User: What surface does this nanobody cover on its target, a bacterial STAS/SEC14 domain-containing protein?

Target: MKVEIYPESDFLRTDVSGKFSLKEAKRTFLEILDAVTRYKVNKVLFDGRRIVGNPQTMERFYYGEFVAEAWRGALPLVPKFAYVLEYPVLDPARFGETVAVNRGMIVKAFDNLDDALGWLGISSANKPDAGDGI

Starting nanobody: QVQLAETGGGLVQPGGARTLSCAASESILSLNYIGWYRQAPGKPRELVAEIDSGGLELYGDSLKGRFTISRDNAANTVNLQMNNLAPEDTALYYCNAELVVGFRLDDYWGQGTQVTVSS

Here is the predicted structure of the unmutated complex.
């Protein structure tokens, strides 16, 4: 898996791609969280539409548990994480999201960019352009 | 720096069983994860099994319930019980540990132990 991090004026835009593995997904989240604390930006777009794979139920649980615990390391910034994913990386049951939310992480997963940006409160003038669909 | 040492490899008959052991230089309870990967010739390295500090276990997809990971806290070892071994299980088996340090995930790898299932 590969991550590219682009600090914008009021959010952190991150682009994540490659074959899913739990180990690399954990590493990727920590890299993004490091950038959150470094740039002091409390809105994060995790654009994972180019991630491929079908995570197991136990991998989704471990990821949700791991990211919620790591997320506390960014307090008091209280970062808000919006994931944009494709099925089946995006879980129809949203199990990993539920695990993380129940542990206090401010997180939500989406199947499209516009809903993710809306949830983050990003204005239309600051939205990534239509090229994200390529 | 975590050092890992594997033991228990060797030649096994098809249908046989074998236990691999991994000794760690640090307390395995201080690690986020410890477990086993394997690599067959010309194949990518794949997860076999891992166990977290709380005792939760994760297994690779291809094992069909034949392998069991366990932790011995007194011996400071992590063991892989392999049952009903087949030629496709022939690989170099690596102990792996993961440790979170701030916002970095550190990996530690053993030298590996060869398991060969004869035809």
């Amino acid at each position: 898996m590969k991550v590219e991090i682009y600090p914008e004026s009021d959010f952190l835009r991150t682009d994540v791609s490659g074959k899913f593995s739990l180990k690399e997904a954990k590493r990727t989240f920590l890299e993004i969280l490091d950038a959150v604390t470094r740039y002091k930006v409390n809105k994060v777009l995790f654009d994972g539409r180019r991630i491929v794979g079908n995570p197991q139920t136990m991998e989704r649980f471990y990821y949700g548990e791991f990211v919620a615990e790591a997320w506390r390391g960014a307090l008091p910034l209280v970062p808000k994480f919006a994931y944009v994913l494709e099925y089946p990386v995006l879980d129809p049951a949203r199990f990993g999201e539920t695990v993380a939310v129940n542990r206090g992480m401010i997180v939500k997963a989406f199947d499209n960019l516009d809903d993710a940006l809306g949830w983050l409160g990003i204005s239309s003038a600051n939205k990534p352009d239509a090229g994200d669909g390529i | 720096q975590v050092q890992l040492a594997e033991t228990g490899g060797g030649l096994v008959q098809p249908g046989g069983a074998r236990t691999l052991s991994c000794a760690a230089s640090e307390s395995i309870l201080s690690l986020n994860y410890i477990g086993w990967y394997r690599q067959a010739p010309g194949k990518p390295r794949e997860l076999v099994a891992e166990i977290d500090s709380g005792g939760l276990e994760l297994y690779g997809d291809s094992l069909k319930g034949r392998f069991t990971i366990s932790r011995d806290n007194a011996a400071n070892t992590v063991n892989l019980q392999m049952n009903n071994l087949a030629p496709e299980d022939t690989a170099l088996y690596y102990c792996n540990a993961e440790l979170v340090v701030g916002f970095r995930l550190d990996d530690y790898w053993g030298q590996g132990t060869q398991v060969t299932v004869s035809s």

Model: It covers a mostly helical face, including the target's basic Lys23, Lys26 and Arg27, aromatic Tyr62 and Phe66, and a patch around Leu33. Numbering runs sequentially along each chain, without an antibody scheme. All structures and binding outcomes here are computed rather than measured.

User: What does D52M/L56M in CDR2 do?

Model: It is predicted to impair binding. Met52 removes an acid near the target's Glu65 and touches Tyr62. Met56 reaches target Met58 and Phe61 but loses Leu56's backbone hydrogen bond to Tyr62. Binder Tyr37 and Asn96 also release target Lys23, so the losses may outweigh the added nonpolar contact.

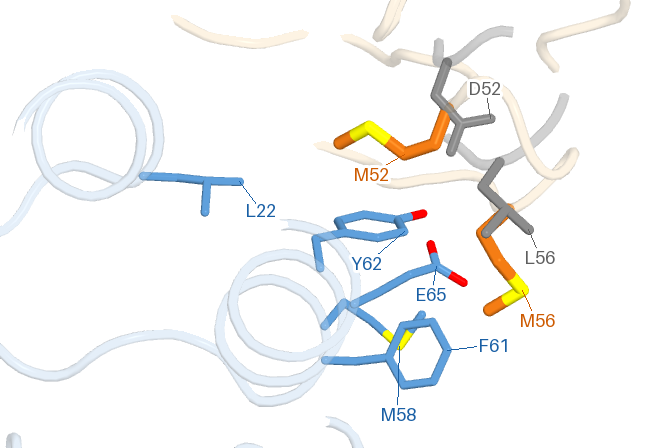
D52M/L56M near target Met58, Phe61, Tyr62 and Glu65, with old side chains gray, new ones orange and target residues blue. In every panel, a dashed line is a polar contact in that particular model; only those that persist from model to model count as bonds in the text.

User: And E57D/L105N?

Model: The modelled interaction gets much weaker. Originally, binder Glu57 makes a backbone hydrogen bond with target Tyr62, and Leu105 in CDR3 rests against target Lys26. The variant cannot be placed reliably, so its contacts are unknown.

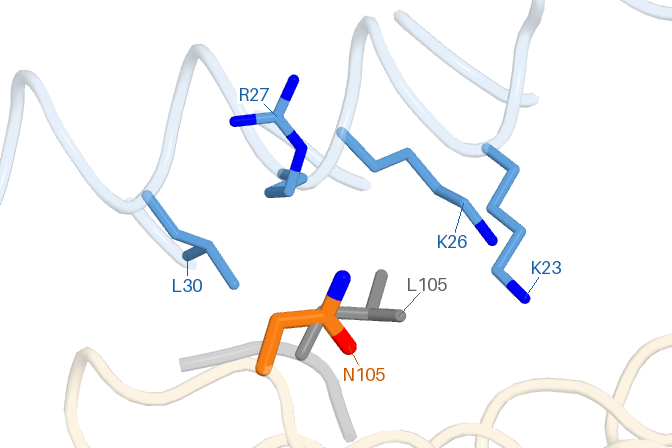
L105N beside target Lys23, Lys26, Arg27 and Leu30.

User: How about Y59F/L105D?

Model: This is expected to be a far weaker binder, with no dependable docking position. Binder Tyr59 only grazed target Gln56, so replacing the nonpolar Leu105 seems the likelier cause, even though aspartate might appear suited to its basic surroundings.

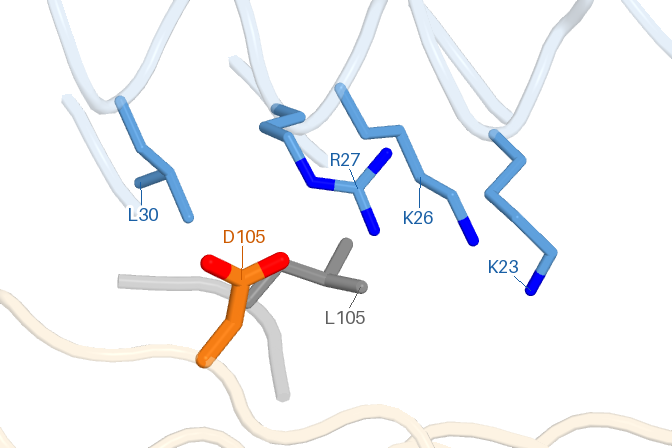
L105D laid onto the earlier pose, near target Lys23, Lys26 and Arg27.

User: What happens with L56F/F103L?

Model: It is computed to be very unfavorable, and the binding arrangement becomes uncertain. Phe103 in CDR3 originally lies against target Leu33, Asp34, Thr37 and Gly73. Leucine may underfill that patch, or a ring at binder position 56 may crowd target Tyr62.

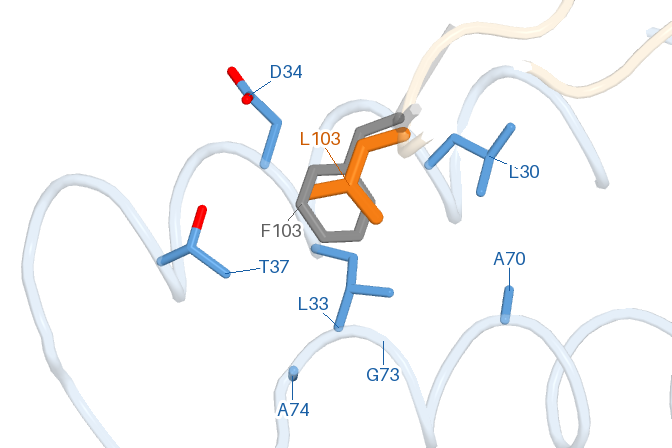
F103L among target Leu33, Asp34, Thr37 and Gly73.

User: And V100M alone?

Model: The modelled interaction gets weaker. Like valine, methionine at this CDR3 position touches target Leu30 and Phe66. Other contacts come and go, including the loss of binder Glu57's backbone bond to target Tyr62, suggesting that the longer chain disturbs the fit.

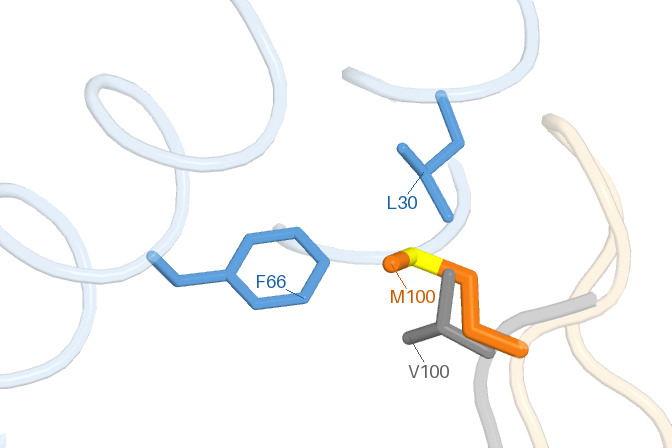
V100M beside target Leu30 and Phe66.

User: What about G54N/L99R?

Model: It is predicted to improve binding and becomes the current lead. Neither position, in CDR2 and CDR3 respectively, contacts the target consistently before or after. Binder Tyr33 gains target Phe66, and a backbone bond to target Tyr62 passes from Glu57 to Asp52, while some contacts with the basic patch disappear. These exchanges do not clearly explain the gain.

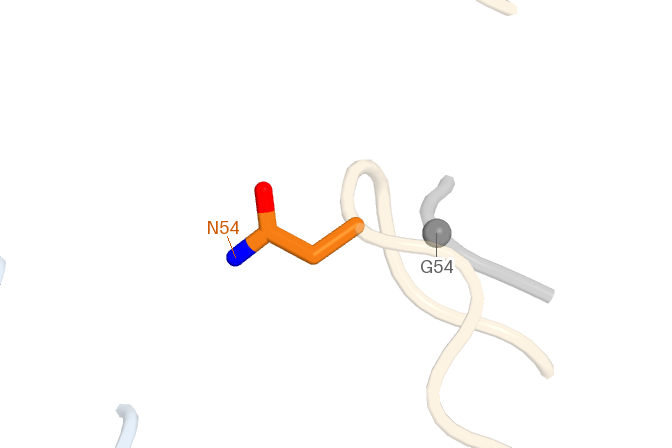
G54N, with no target residue close enough to draw.

User: What does adding V101A do?

Model: Predicted binding is essentially unchanged, so the current lead keeps Val101. Neither side chain has a lasting target partner, although neighboring Val100 loses touch with target Leu30.

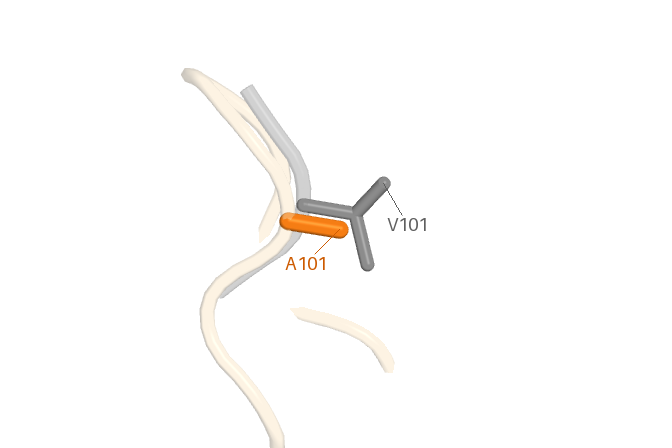
V101A, with no target residue within drawing range.

User: And L58F/F103P?

Model: This design is expected to bind far more weakly and has no trustworthy placement. Binder Leu58 sat against target Met58, Glu59 and Tyr62, where phenylalanine may be too bulky. Proline removes the aromatic ring from the target's Leu33 patch and constrains CDR3. Either could be responsible.

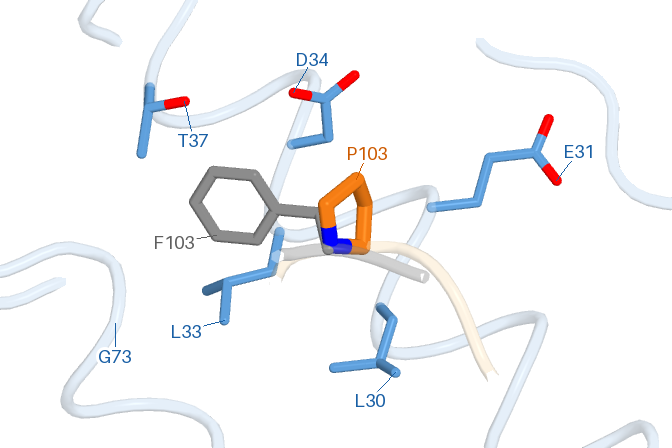
F103P laid onto the earlier pose, near target Leu33, Asp34, Thr37 and Gly73.

User: What does Y33A in CDR1 do?

Model: It is computed to be favorable and joins the current lead. Tyrosine contacted target Lys26, Tyr62 and Phe66, whereas alanine merely brushes Tyr62. However, binder Tyr37 regains target Lys23, and binder Asp107 recovers its salt bridge to Arg27. Removing the large ring may let the surrounding surface settle better.

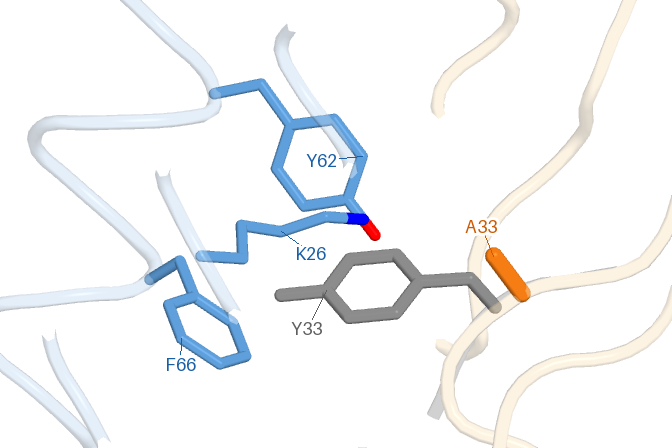
Y33A near target Lys26, Tyr62 and Phe66.

User: How does D107F fare?

Model: It is predicted to impair binding. At this CDR3 position, phenylalanine lies against target Lys23 and Arg27 but cannot keep aspartate's salt bridges to them. Binder Glu50 picks up a bridge to Lys23, apparently without compensating, which suggests that negative charge matters at 107.

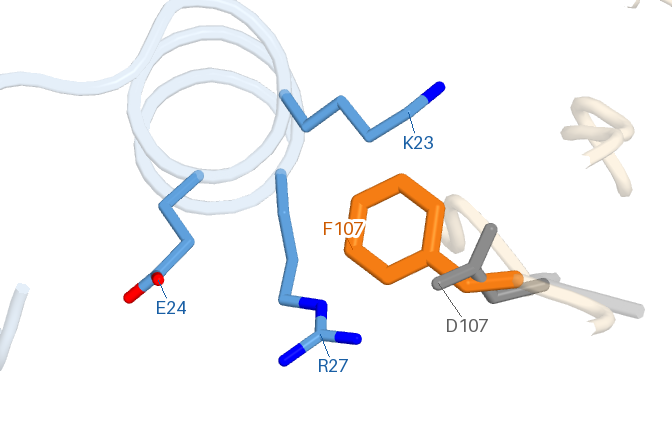
D107F beside target Lys23, Glu24 and Arg27.

User: And F103K/R104P?

Model: The modelled interaction gets far weaker, leaving no credible complex to inspect. Lysine puts a flexible, charged chain where the binder's ring met the target's Leu33 patch. Binder Arg104 only skimmed target Leu30, but proline there could reshape the loop.

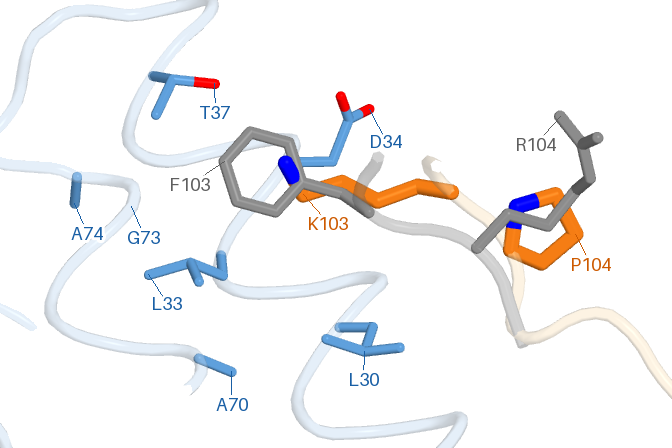
F103K/R104P near target Leu30, Leu33, Asp34 and Thr37.

User: What about D52N/L56E?

Model: This is expected to be a stronger binder and becomes the current lead. Binder Asp52 leaned on target Tyr62 close to acidic Glu65, whereas neutral Asn52 touches both only lightly. Position 56 trades target Phe61 for Tyr62, though its new acid also lies near Glu65. Reduced repulsion at 52 may help, but the substitutions are not separated, and D52M/L56M removed that charge without a gain.

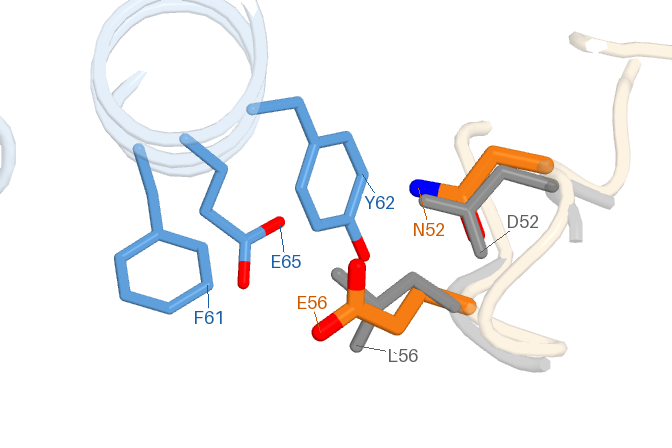
D52N/L56E beside target Phe61, Tyr62 and Glu65.

User: What follows from N52Q/L105V?

Model: It is computed to be strongly unfavorable. Gln52 makes fuller contact with target Tyr62, and binder Asn54 gains a hydrogen bond to Glu65. Val105 touches target Arg27 and Leu30, whereas leucine spanned Lys23 and Arg27. Valine's shorter reach is a plausible cause, though glutamine may contribute.

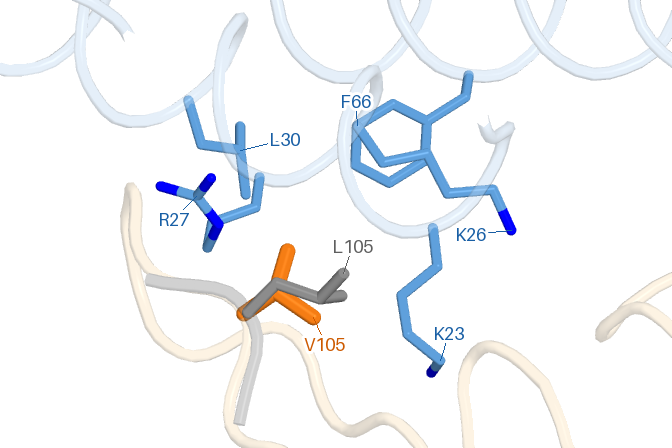
L105V among target Lys23, Lys26, Arg27 and Leu30.

User: And A33D/Y59V?

Model: The pair is predicted to impair binding. Asp33 forms a salt bridge with target Lys26, but Val59 loses Tyr59's backbone hydrogen bond to target Gln56, and binder Asp61 loses its bond there too. Loosening the hold on that target loop may cost more than the bridge provides.

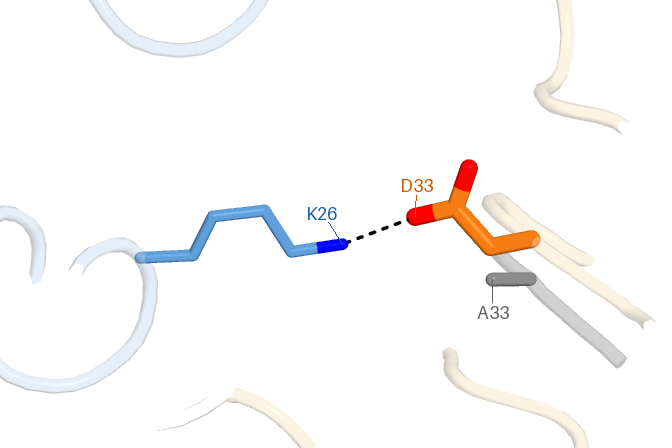
A33D beside target Lys26.

User: How about E56D/L105S?

Model: A much weaker binder is expected. Asp56, like glutamate, sits against target Tyr62 near Glu65. Ser105, however, only grazes target Arg27 and Leu30, giving up leucine's packing against Lys23 and Arg27, and binder Glu98 loses its salt bridge to Lys23. That points toward the small, polar serine, without isolating it.

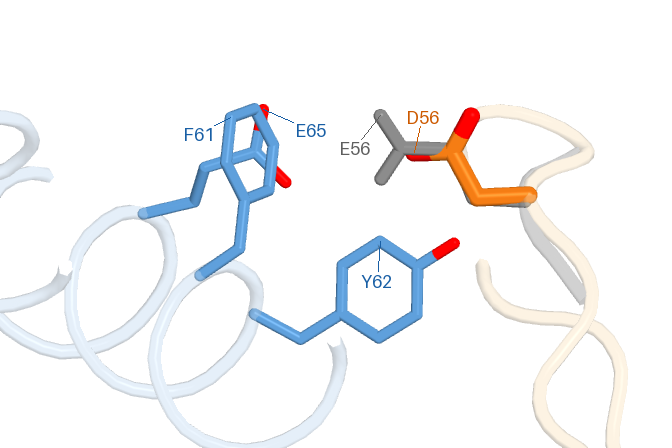
E56D near target Phe61, Tyr62 and Glu65.

User: What does L58K do?

Model: The modelled interaction gets much weaker. Lysine keeps leucine's contact with target Tyr62, loses Glu59 and forms a salt bridge with Glu65. The nanobody shifts, with its Asn32 leaving target Phe66 and its Glu56 leaving Tyr62. The new charge pair seems to come at the expense of the overall fit.

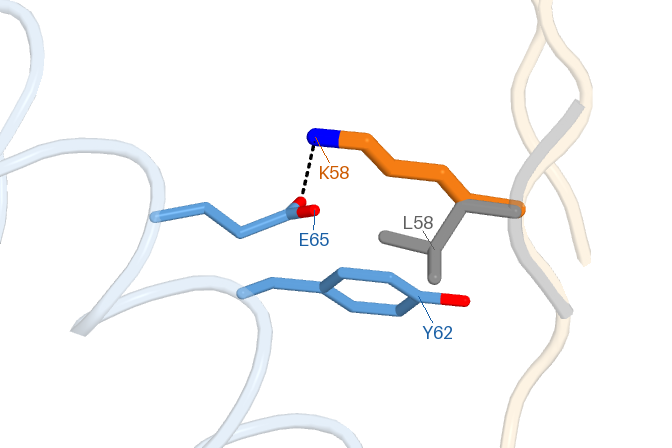
L58K near target Tyr62 and Glu65, with the old binder laid onto the new pose.

User: And F103T/L105D?

Model: It is predicted to impair binding severely, and no reliable arrangement emerges. Smaller, polar side chains replace both the ring against the target's Leu33 patch and the leucine against its Lys23 and Arg27, probably stripping CDR3 of much of its nonpolar grip.

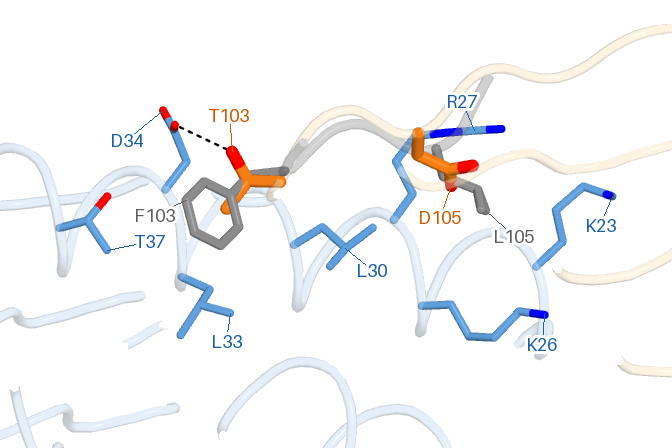
F103T/L105D near target Lys23, Arg27, Leu33 and Thr37.

User: Which design is best overall?

Model: The current lead, Y33A/D52N/G54N/L56E/L99R, is expected to be a far stronger binder than the starting nanobody, and its interface is predicted with confidence.

Final sequence: QVQLAETGGGLVQPGGARTLSCAASESILSLNAIGWYRQAPGKPRELVAEINSNGEELYGDSLKGRFTISRDNAANTVNLQMNNLAPEDTALYYCNAERVVGFRLDDYWGQGTQVTVSS

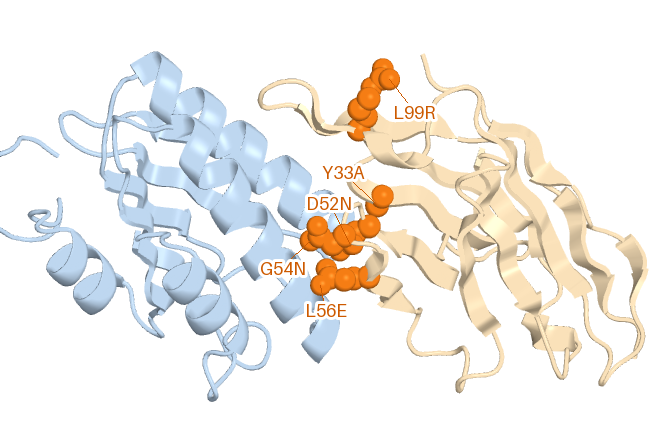
The final complex, with the target pale blue, the binder pale orange and side chains that differ from the start as orange spheres.

User: What does this target want from a binder?

Model: The predictions favor a CDR3 combining nonpolar packing with acidic partners for the basic patch. Its aromatic Phe103 covers target Leu33, Asp34, Thr37 and Gly73, its compact Val100 meets Leu30 and Phe66, and its Leu105 lies along Lys23 and Arg27, whose long chains offer nonpolar surface as well as charge. Binder Glu98 pairs with target Lys23 and Lys26, and binder Asp107 with Lys23 and Arg27.

Elsewhere they favor leucine at binder position 58 against target Glu59 and Tyr62, hydrogen bonds from binder Tyr59 and Asp61 to target Gln56, a small alanine at 33, and neutral Asn52 together with Glu56.

They disfavor replacing binder Phe103 or Leu105, although those substitutions always come paired with another. They also disfavor methionine at 100, trading the acid at 107 for a ring, and adding salt bridges at the cost of existing packing or hydrogen bonds.